Questions and answers on a minibinder for a DUF3060 domain-containing protein

Target, a DUF3060 domain-containing protein from Mycobacteriaceae: MKWSALAGVLLGLGAGSLGAAASVHAVPGDIHIYGVHETHVLDCNGGTLFINGVNLTIHAMGTCYAVTTQGSQNTVIADTILNDVTVYGYDTTVYYHNGDPLLFDRGRELGMTNRLQRVPA
Starting binder, 68 residues: QRKRLSKEETKAELIKRGVIEEDDEDFDFDRPDLSEEYLEDWLDGFAYVIENGSVEDLKAMAAFFRVP

Structure prediction before any mutation:
């Protein structure tokens, strides 16, 4: 039995934040998350996930078209990523269980350490 | 929701808070060669963390823009 969290995200105006900071609400298409020291569970619902902050942990359910991260010390654990993963930052991890996206580690090009890889479910 | 800061305004705030120094030659917003769109997204992130984060959080963000 799988619990679906999809319904709770739509009414997350200010209430979707689990930390001290406000977060961007999930909207069909693109999803923008700003935060510091927060954990979010969301459904990409076919859109692109943009993460911008410090020490965010994002559990991205469903299918993401793409994942783009900015900031540092962020972690994204996605179910499926279709098109690409782009990381602008360091000490950032993007794990995904399914998909064959293009991987762009812009932090590594600047000598920084990130982890972008497919991992077992 | 938050006021967007220019590159110059952001740098001034980072100096004010002791995140970077006024004469810090290792720091440069242009070093990563980001498109204007991505740099604007980064500046939005800085504005968020300036309002909601610590100096340590800002230092973690600023590191992306330091020359090795």
């Amino acid at each position: 039995m799988k619990w679906s969290a999809l319904a709770g995200v739509l009414l997350g105006l200010g209430a979707g934040s689990l930390g001290a900071a406000a977060s961007v609400h999930a909207v069909p298409g693109d999803i923008h998350i700003y935060g510091v020291h927060e954990t979010h569970v969301l459904d990409c619902n076919g859109g692109t996930l943009f993460i911008n902050g410090v020490n965010l942990t994002i559990h991205a359910m469903g299918t993401c078209y793409a994942v783009t991260t900015q900031g540092s010390q962020n972690t994204v654990i996605a179910d499926t990523i279709l098109n690409d993963v782009t990381v602008y930052g360091y000490d950032t991890t993007v794990y995904y269980h399914n998909g064959d996206p293009l991987l762009f580690d812009r932090g590594r090009e600047l000598g920084m350490t990130n982890r972008l890889q497919r991992v077992p479910a | 929701q938050r006021k967007r800061l220019s590159k110059e305004e952001t740098k001034a705030e980072l100096i004010k808070r002791g995140v970077i120094e006024e004469d810090d030659e290792d720091f440069d917003f242009d070093r990563p060669d980001l498109s204007e769109e991505y740099l604007e997204d980064w500046l939005d992130g800085f504005a968020y963390v300036i309002e909601n984060g610590s100096v340590e959080d800002l230092k973690a963000m600023a590191a992306f823009f330091r020359v090795p």

The site is mostly a face of strands on the target, running from His32 through Tyr34, Val36 and Glu38, across Phe50, Asn52 and Val54, to Gln70 and Tyr88. At one edge sit Arg106, Gly107 and Leu110 from a helix, with Met112 in a loop close by. The binder covers this face with its second and third helices and the loop before them. The structures shown here, and every claim about binding, come from a structure prediction model; nothing has been tested in a laboratory. The starting binder is the first working design, and each trial is compared with the working design of its moment.

1. Q: The first trial is Y38M/D57W. On helix 2, Tyr38 lies against the target's Tyr88. On helix 3, Asp57 hydrogen-bonds to the target's His37 and also touches Val54. What happens when a flexible Met and a bulky Trp take their places? A: A large predicted loss, so the working design stays as it is. The model settles on no reliable interface, which leaves no new contacts to read. One likely factor is that Trp57 has no negative charge to set beside His37, but the two substitutions are not separated.

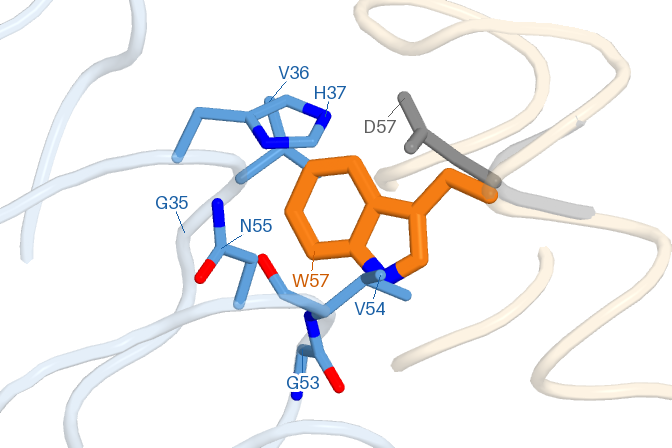
D57W in trial 1, laid onto the earlier design's pose, near the target's Val36, His37 and Val54, with the old side chain gray, the new one orange and the target's residues blue. Here and below, any dashes link polar atoms that lie close in one sampled model; the discussion ignores those that don't recur across predictions.

2. Q: Now Y38H/D41R/D44N, all on helix 2. Tyr38 rests on the target's Tyr88, Asp41 makes a backbone hydrogen bond to Asn52, and Asp44 sits against Tyr34. What do a His, an Arg and an Asn do here? A: The variant is expected to be a stronger binder, and it becomes the working design. His38 still meets Tyr88 and now hydrogen-bonds to it, while its backbone bonds to Gln70. Arg41 keeps the backbone bond to Asn52, reaches Gln70 with a hydrogen bond and lies along Phe50. Asn44 stays on Tyr34, and Trp42 loses its backbone bond to Gln70. The added polar contacts may explain the gain, though no single substitution can claim it.

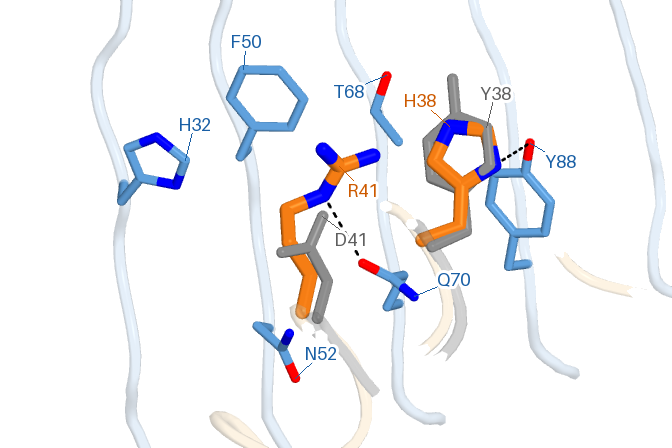
Y38H and D41R in trial 2, near the target's Phe50, Asn52, Gln70 and Tyr88.

3. Q: Next is N52T/D57N. Asn52, on helix 2, only grazes the target's Val36; Asp57 still holds His37 and touches Val54. Asn is almost the same size as Asp, so does the swap at 57 matter? A: The pair brings a large predicted loss, and the working design is kept. Again the model offers no interface it trusts. Since Asn57 matches Asp in size but not in charge, the missing negative charge near His37 is a reasonable suspect, with N52T not ruled out.

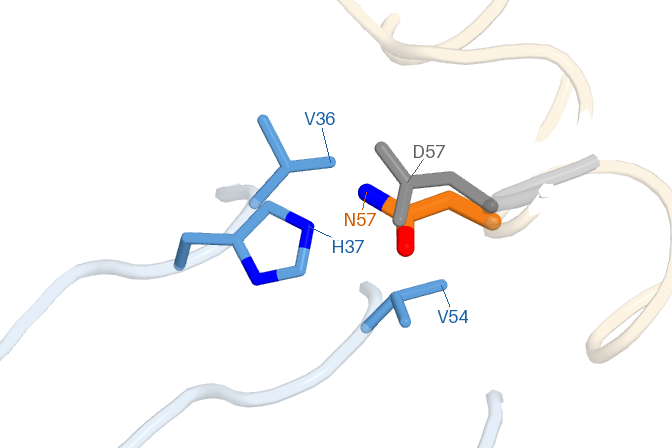
D57N in trial 3, laid onto the earlier design's pose, near the target's Val36, His37 and Val54.

4. Q: One substitution alone this time: W42T. Trp42, on helix 2, spreads over the target's Gln70, Gly71 and Tyr88. What is lost when that broad ring becomes a small Thr? A: Almost nothing, by prediction; the two designs come out level, and the working design does not change. Thr42 hydrogen-bonds to Gln70. His38 shifts its attention too, touching Gln70 and bonding to it through its side chain, while giving up its backbone bond there and its hydrogen bond to Tyr88. Leu34 also leaves Tyr88. The new polar contacts with Gln70 perhaps make up for the lost aromatic surface.

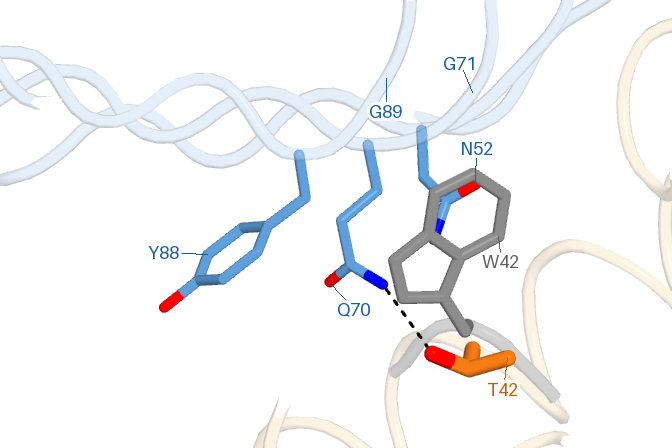
W42T in trial 4, near the target's Gln70, Gly71 and Tyr88.

5. Q: Consider Y48D/M61S/A63W. Tyr48, on helix 2, covers the target's Tyr34, Gly35 and Val36 and hydrogen-bonds to Glu38. On helix 3, Met61 touches Gly53 and Val54, and Ala63 sits against Tyr90. Can this stretch take an acid, a small polar residue and a large ring? A: The variant is expected to be a much weaker binder, and it is set aside. No dependable interface is predicted. Asp48 would bring a negative charge toward the target's own Glu38, which probably hurts, but the other two substitutions may share the blame.

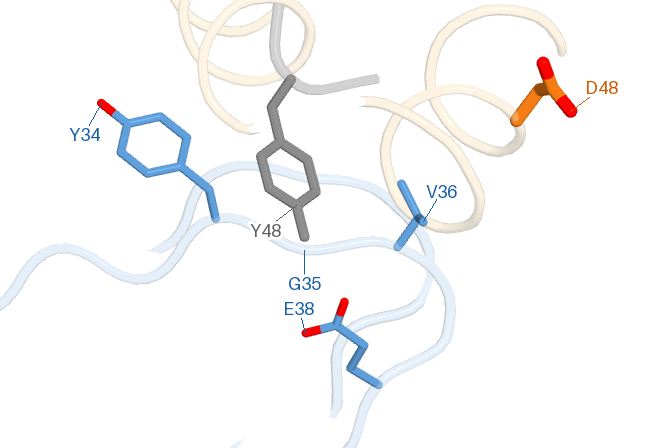
Y48D in trial 5, laid onto the earlier design's pose, near the target's Tyr34, Gly35, Val36 and Glu38.

6. Q: What of Y48Q/V49Y? Tyr48 has the contacts just described, and its neighbor Val49 touches the target's Val36. Here the ring leaves position 48 and another arrives at 49. A: There is a large predicted loss, and the working design stands. The model finds no interface worth reading. Gln48 is polar but has no aromatic face to lay against Tyr34, a plausible cause; the larger Tyr49 could equally be at fault.

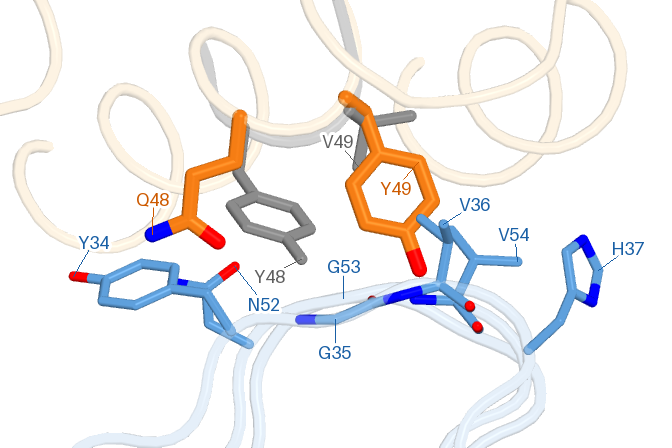
Y48Q and V49Y in trial 6, laid onto the earlier design's pose, near the target's Tyr34, Val36 and Val54.

7. Q: Trial 7 is P32L/H38F/A60R. Pro32, in the loop, makes a backbone hydrogen bond to the target's Arg106 and touches Leu110. His38 bonds to Gln70 through its backbone and to Tyr88 through its side chain, resting on Tyr88 as well. Ala60, on helix 3, makes backbone bonds to Ser72 and Tyr90. Do three changes at once upset the balance? A: No difference to speak of is predicted, and the working design is retained. Leu32 keeps Leu110 but not the bond to Arg106. Phe38 keeps Tyr88 and the backbone bond to Gln70. Arg60 contacts and hydrogen-bonds to Gln73, keeping the backbone bond to Tyr90 but not the one to Ser72, and Arg41 lets go of Gln70. Phe38 still offers an aromatic ring to Tyr88, which may help hold things level.

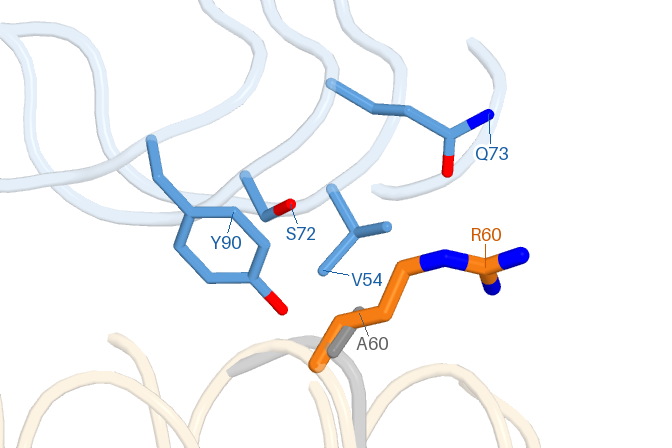
A60R in trial 7, near the target's Ser72, Gln73 and Tyr90.

8. Q: Then H38Y/W42G/D57S. His38 works on the target's Gln70 and Tyr88, Trp42 covers Gln70, Gly71 and Tyr88, and Asp57 holds His37 and touches Val54. What follows when all three change? A: A much weaker binder is expected, and nothing is carried forward. The binder also lands differently on the target: Tyr38 meets Val27 and Tyr65, with a backbone bond to Tyr65, Gly42 makes a backbone bond to Tyr65 too, and Ser57 touches and hydrogen-bonds to Asp100. Gly42 has no side chain to offer and Ser57 no charge, so the original site may have lost much of its hold, but the trial cannot say which change matters most.

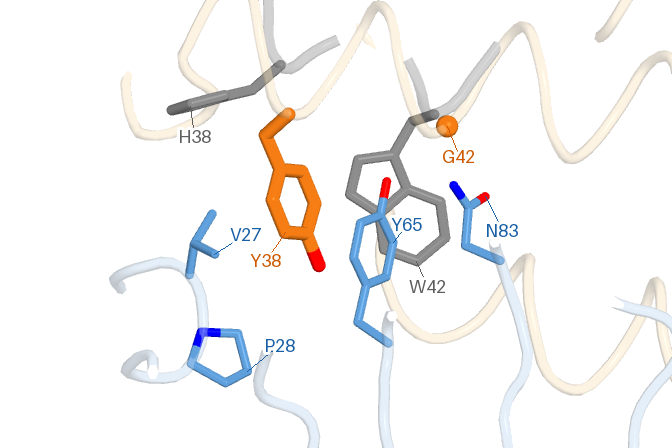
H38Y and W42G in trial 8, with the old binder laid onto the new pose, near the target's Val27 and Tyr65.

9. Q: Trial 9 is R41Y/N44D/Y48F. Arg41 lies on the target's Phe50, bonds to Gln70 and makes a backbone bond to Asn52. Asn44 sits on Tyr34, and Tyr48 covers Tyr34, Gly35 and Val36 while bonding to Glu38. Is a ring at 41 a fair trade, and does the hydroxyl at 48 count? A: The result is a predicted loss, plain rather than large, and the working design holds. Tyr41 touches His32 and Phe50 and keeps the backbone bond to Asn52, but the bond to Gln70 is gone. Asp44 remains on Tyr34. Phe48 keeps Tyr34 and Gly35 but loses Val36 and Glu38. His38 drops its backbone bond to Gln70, and the binder's Asp33 comes near the target's Glu109, also negative. Phe has no hydroxyl to bond with Glu38, which probably accounts for part of the loss.

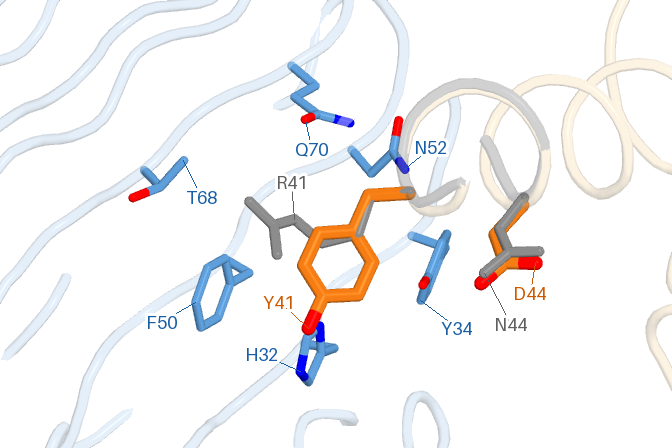
R41Y and N44D in trial 9, near the target's His32, Tyr34, Phe50 and Gln70.

10. Q: Now D33T/D57Y/F64H. Asp33, in the loop, has only a faint contact with the target's Arg106. Asp57 has His37 and Val54. Phe64, on helix 3, fills a spot among Tyr88, Gly89, Leu110 and Met112. Will a smaller, more polar ring do at 64? A: Prediction gives a large loss, so the working design remains. No interface comes out with any confidence. His64 is less greasy than Phe among Leu110 and Met112, a likely handicap, but Asp57 is replaced as well and the two effects cannot be told apart.

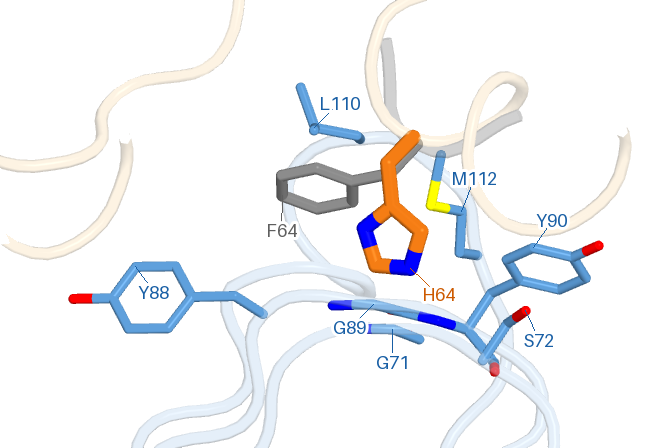
F64H in trial 10, laid onto the earlier design's pose, near the target's Tyr88, Gly89, Leu110 and Met112.

11. Q: How about L34F/A60R/F64L? Leu34, in the loop, touches the target's Tyr88; Ala60 makes backbone bonds to Ser72 and Tyr90; Phe64 has the neighbors just named. A: This variant is expected to be a far weaker binder, and it goes no further. Yet many contacts survive. Phe34 stays on Tyr88. Arg60 touches and bonds to Gln73, keeps its backbone bond to Tyr90 and gains a salt bridge with Asp91. Leu64 still meets Tyr88, Leu110 and Met112, though not Gly89, and His38 loses its backbone bond to Gln70. Leu64 has no aromatic ring to set against Tyr88, which may matter, but the contacts alone do not explain so large a drop.

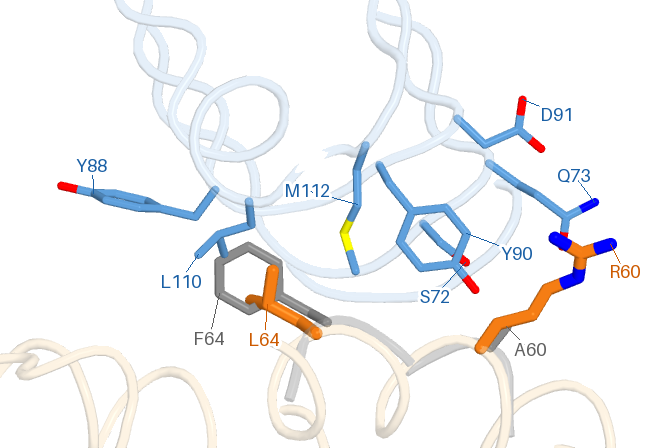
A60R and F64L in trial 11, near the target's Gln73, Tyr88, Asp91 and Leu110.

12. Q: Take Y48F/N52F/D57N. Tyr48 covers the target's Tyr34, Gly35 and Val36 and bonds to Glu38, Asn52 grazes Val36, and Asp57 holds His37 and touches Val54. What do two Phe residues and a neutral Asn add up to? A: Another large predicted loss, with no change to the working design. The model commits to no interface. Both Phe48 and Asn57 give up polar or charged features that face Glu38 and His37, a probable weakness, and the bulk of Phe52 may add to it.

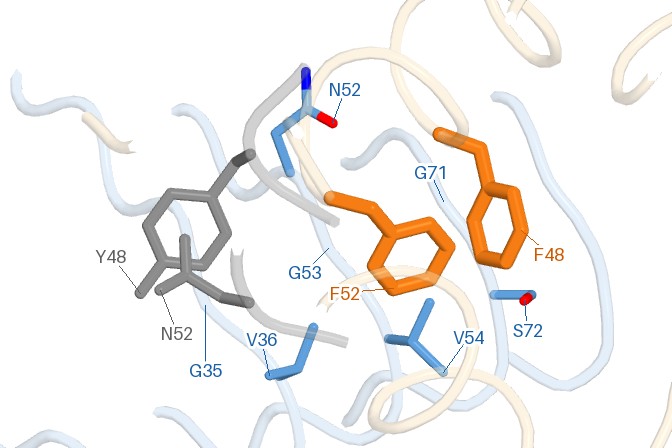
Y48F and N52F in trial 12, laid onto the earlier design's pose, near the target's Gly35, Val36 and Val54.

13. Q: Trial 13 is R41K/N44Q/Y48F. Arg41 touches the target's Phe50, bonds to Gln70 and makes a backbone bond to Asn52; Asn44 sits on Tyr34; Tyr48 is as before. Can Lys stand in for Arg, and Gln for Asn? A: The trio is predicted to bind less well, and the working design is unchanged. Lys41 keeps only the backbone bond to Asn52. Gln44 stays on Tyr34 and adds a hydrogen bond to it. Phe48 loses Val36 and the bond to Glu38. Trp42 gains a bond to the backbone of Tyr88, while His38 loses its backbone bond to Gln70. The hydroxyl missing at 48 is again a likely contributor, alongside what Lys41 gives up.

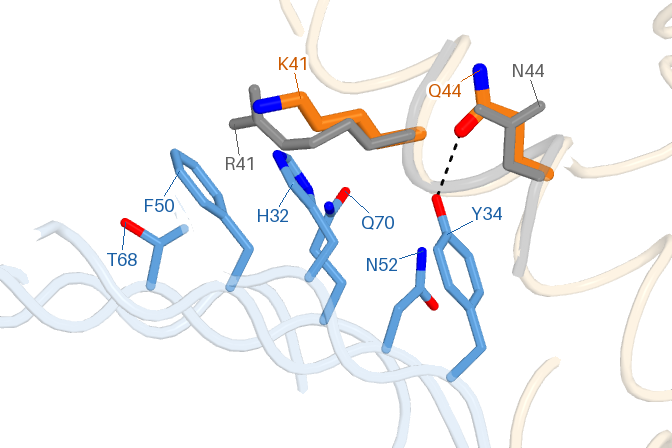
R41K and N44Q in trial 13, near the target's Tyr34, Phe50, Asn52 and Gln70.

14. Q: A single substitution again: N44F. Asn44, on helix 2, rests on the target's Tyr34. Does a large aromatic residue suit that spot? A: Yes, by prediction: a clear gain, and Phe44 enters the working design. It stays on Tyr34, while His38 gives up its hydrogen bond to Tyr88. With nothing else altered, the gain belongs to this substitution, probably because Phe offers Tyr34 a broader, greasier surface than Asn does.

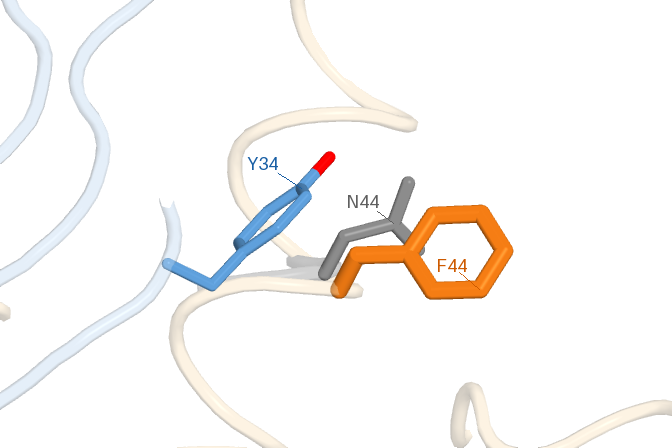
N44F in trial 14, near the target's Tyr34.

15. Q: Next, R41D/M61F. Arg41 has Phe50, Gln70 and the backbone bond to Asn52; Met61, on helix 3, touches the target's Gly53 and Val54. The first change puts back the Asp of the starting binder. Does it behave as it did there? A: The pair is expected to be a stronger binder and becomes the working design. Asp41, which at the start has only a backbone bond to Asn52, now hydrogen-bonds to His32, Tyr34 and Asn52 and touches the last two. Phe61 spreads over Asn52, Gly53, Val54 and Gly71. His38 regains its bond to Tyr88, and Trp42 leaves Gly71. A short acid among polar neighbors and a larger ring at 61 both look helpful, but their shares are unknown.

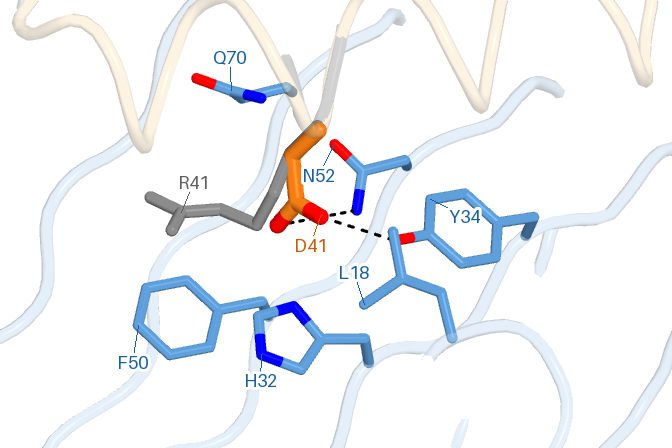
R41D in trial 15, with the old binder laid onto the new pose, near the target's His32, Tyr34, Asn52 and Gln70.

16. Q: W42T returns, now as W42T/N52V. Trp42 lies on the target's Gln70 and Tyr88, and Asn52 still only grazes Val36. Is Thr42 as harmless as before? A: Not in this company: a large loss is predicted, and the working design stays. Thr42 bonds to Gln70 and Val52 still grazes Val36, but His38 loses its bond to Tyr88, Asp41 its bond to Asn52, and Ala60 its backbone bond to Ser72. The small Thr gives up aromatic surface, this time with no new bonds from His38 to Gln70 to offset it. Whether N52V or the altered surroundings make the difference remains open.

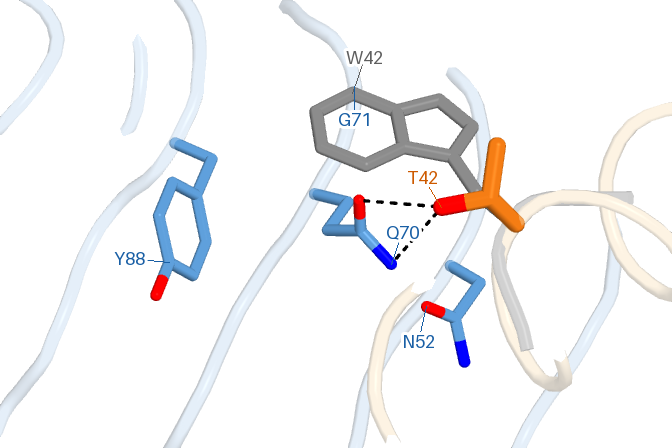
W42T in trial 16, near the target's Asn52, Gln70 and Tyr88.

17. Q: Last comes K7D/H38W/P68M. Lys7, on helix 1, has no lasting contact with the target. His38 bonds to Gln70 through its backbone and to Tyr88 through its side chain, and Pro68, at the chain's end, touches Leu110. Is a bigger ring at 38 better still? A: A much weaker binder is expected, and the working design is kept. The pose shifts. Trp38 covers Gln70 and Tyr88 and keeps the backbone bond, but Leu34 and Trp42 both leave Tyr88, and Asp41 loses Asn52. Neither Asp7 nor Met68 finds a lasting contact. Tyr48 and Asp57 gain Val36, and Phe64 gains Gly107. Trp38 may simply be too large to share Tyr88 with its neighbors, though P68M could also contribute.

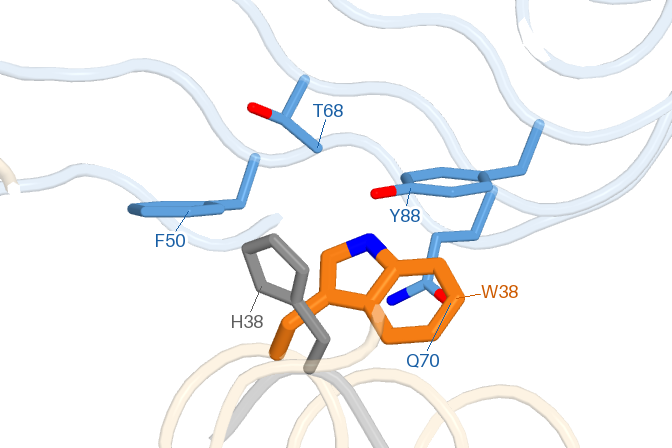
H38W in trial 17, near the target's Gln70 and Tyr88.

The best design overall is the one from trial 15, predicted to be a far stronger binder than the start. It differs from the starting binder at three positions: His38, Phe44 and Phe61.

Final binder: QRKRLSKEETKAELIKRGVIEEDDEDFDFDRPDLSEEHLEDWLFGFAYVIENGSVEDLKAFAAFFRVP

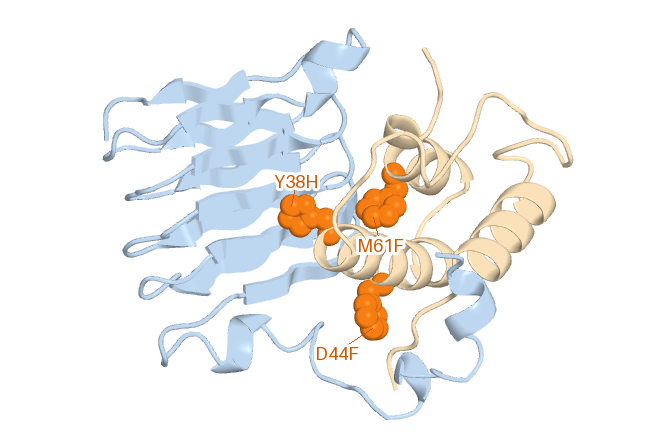
The whole final complex, with the target pale blue, the binder pale orange and the side chains that differ from the start as orange spheres.

What does this target want from a binder? The predictions favor aromatic side chains over its strand face. Phe44 on Tyr34 is the clearest case, because it is tested alone. Phe61, over Gly53 and Val54, looks favorable too, but it arrives together with Asp41. At 48 they favor Tyr, whose ring covers Tyr34 and whose hydroxyl can serve Glu38; Phe, Gln and Asp there all appear in weaker variants, though never alone. At 64 they favor Phe, near Tyr88 and Leu110, over His or Leu, with the same caution.

Polar groups matter where the target is polar. Asp57 beside His37 is the position to leave alone: Trp, Asn, Ser and Tyr all come with large predicted losses, always in company. Position 41 depends on its surroundings, since Arg and Asp each figure in a gain, while Tyr and Lys figure in losses. At 38, a His that bonds to Tyr88 serves well and Phe seems tolerable, but Trp may crowd its neighbors. Trp42 is best kept, as Thr is neutral in one setting and part of a large loss in another.

What to avoid, then, is an acid facing Glu38, a neutral residue facing His37, and extra bulk where the aromatic residues already share Tyr88.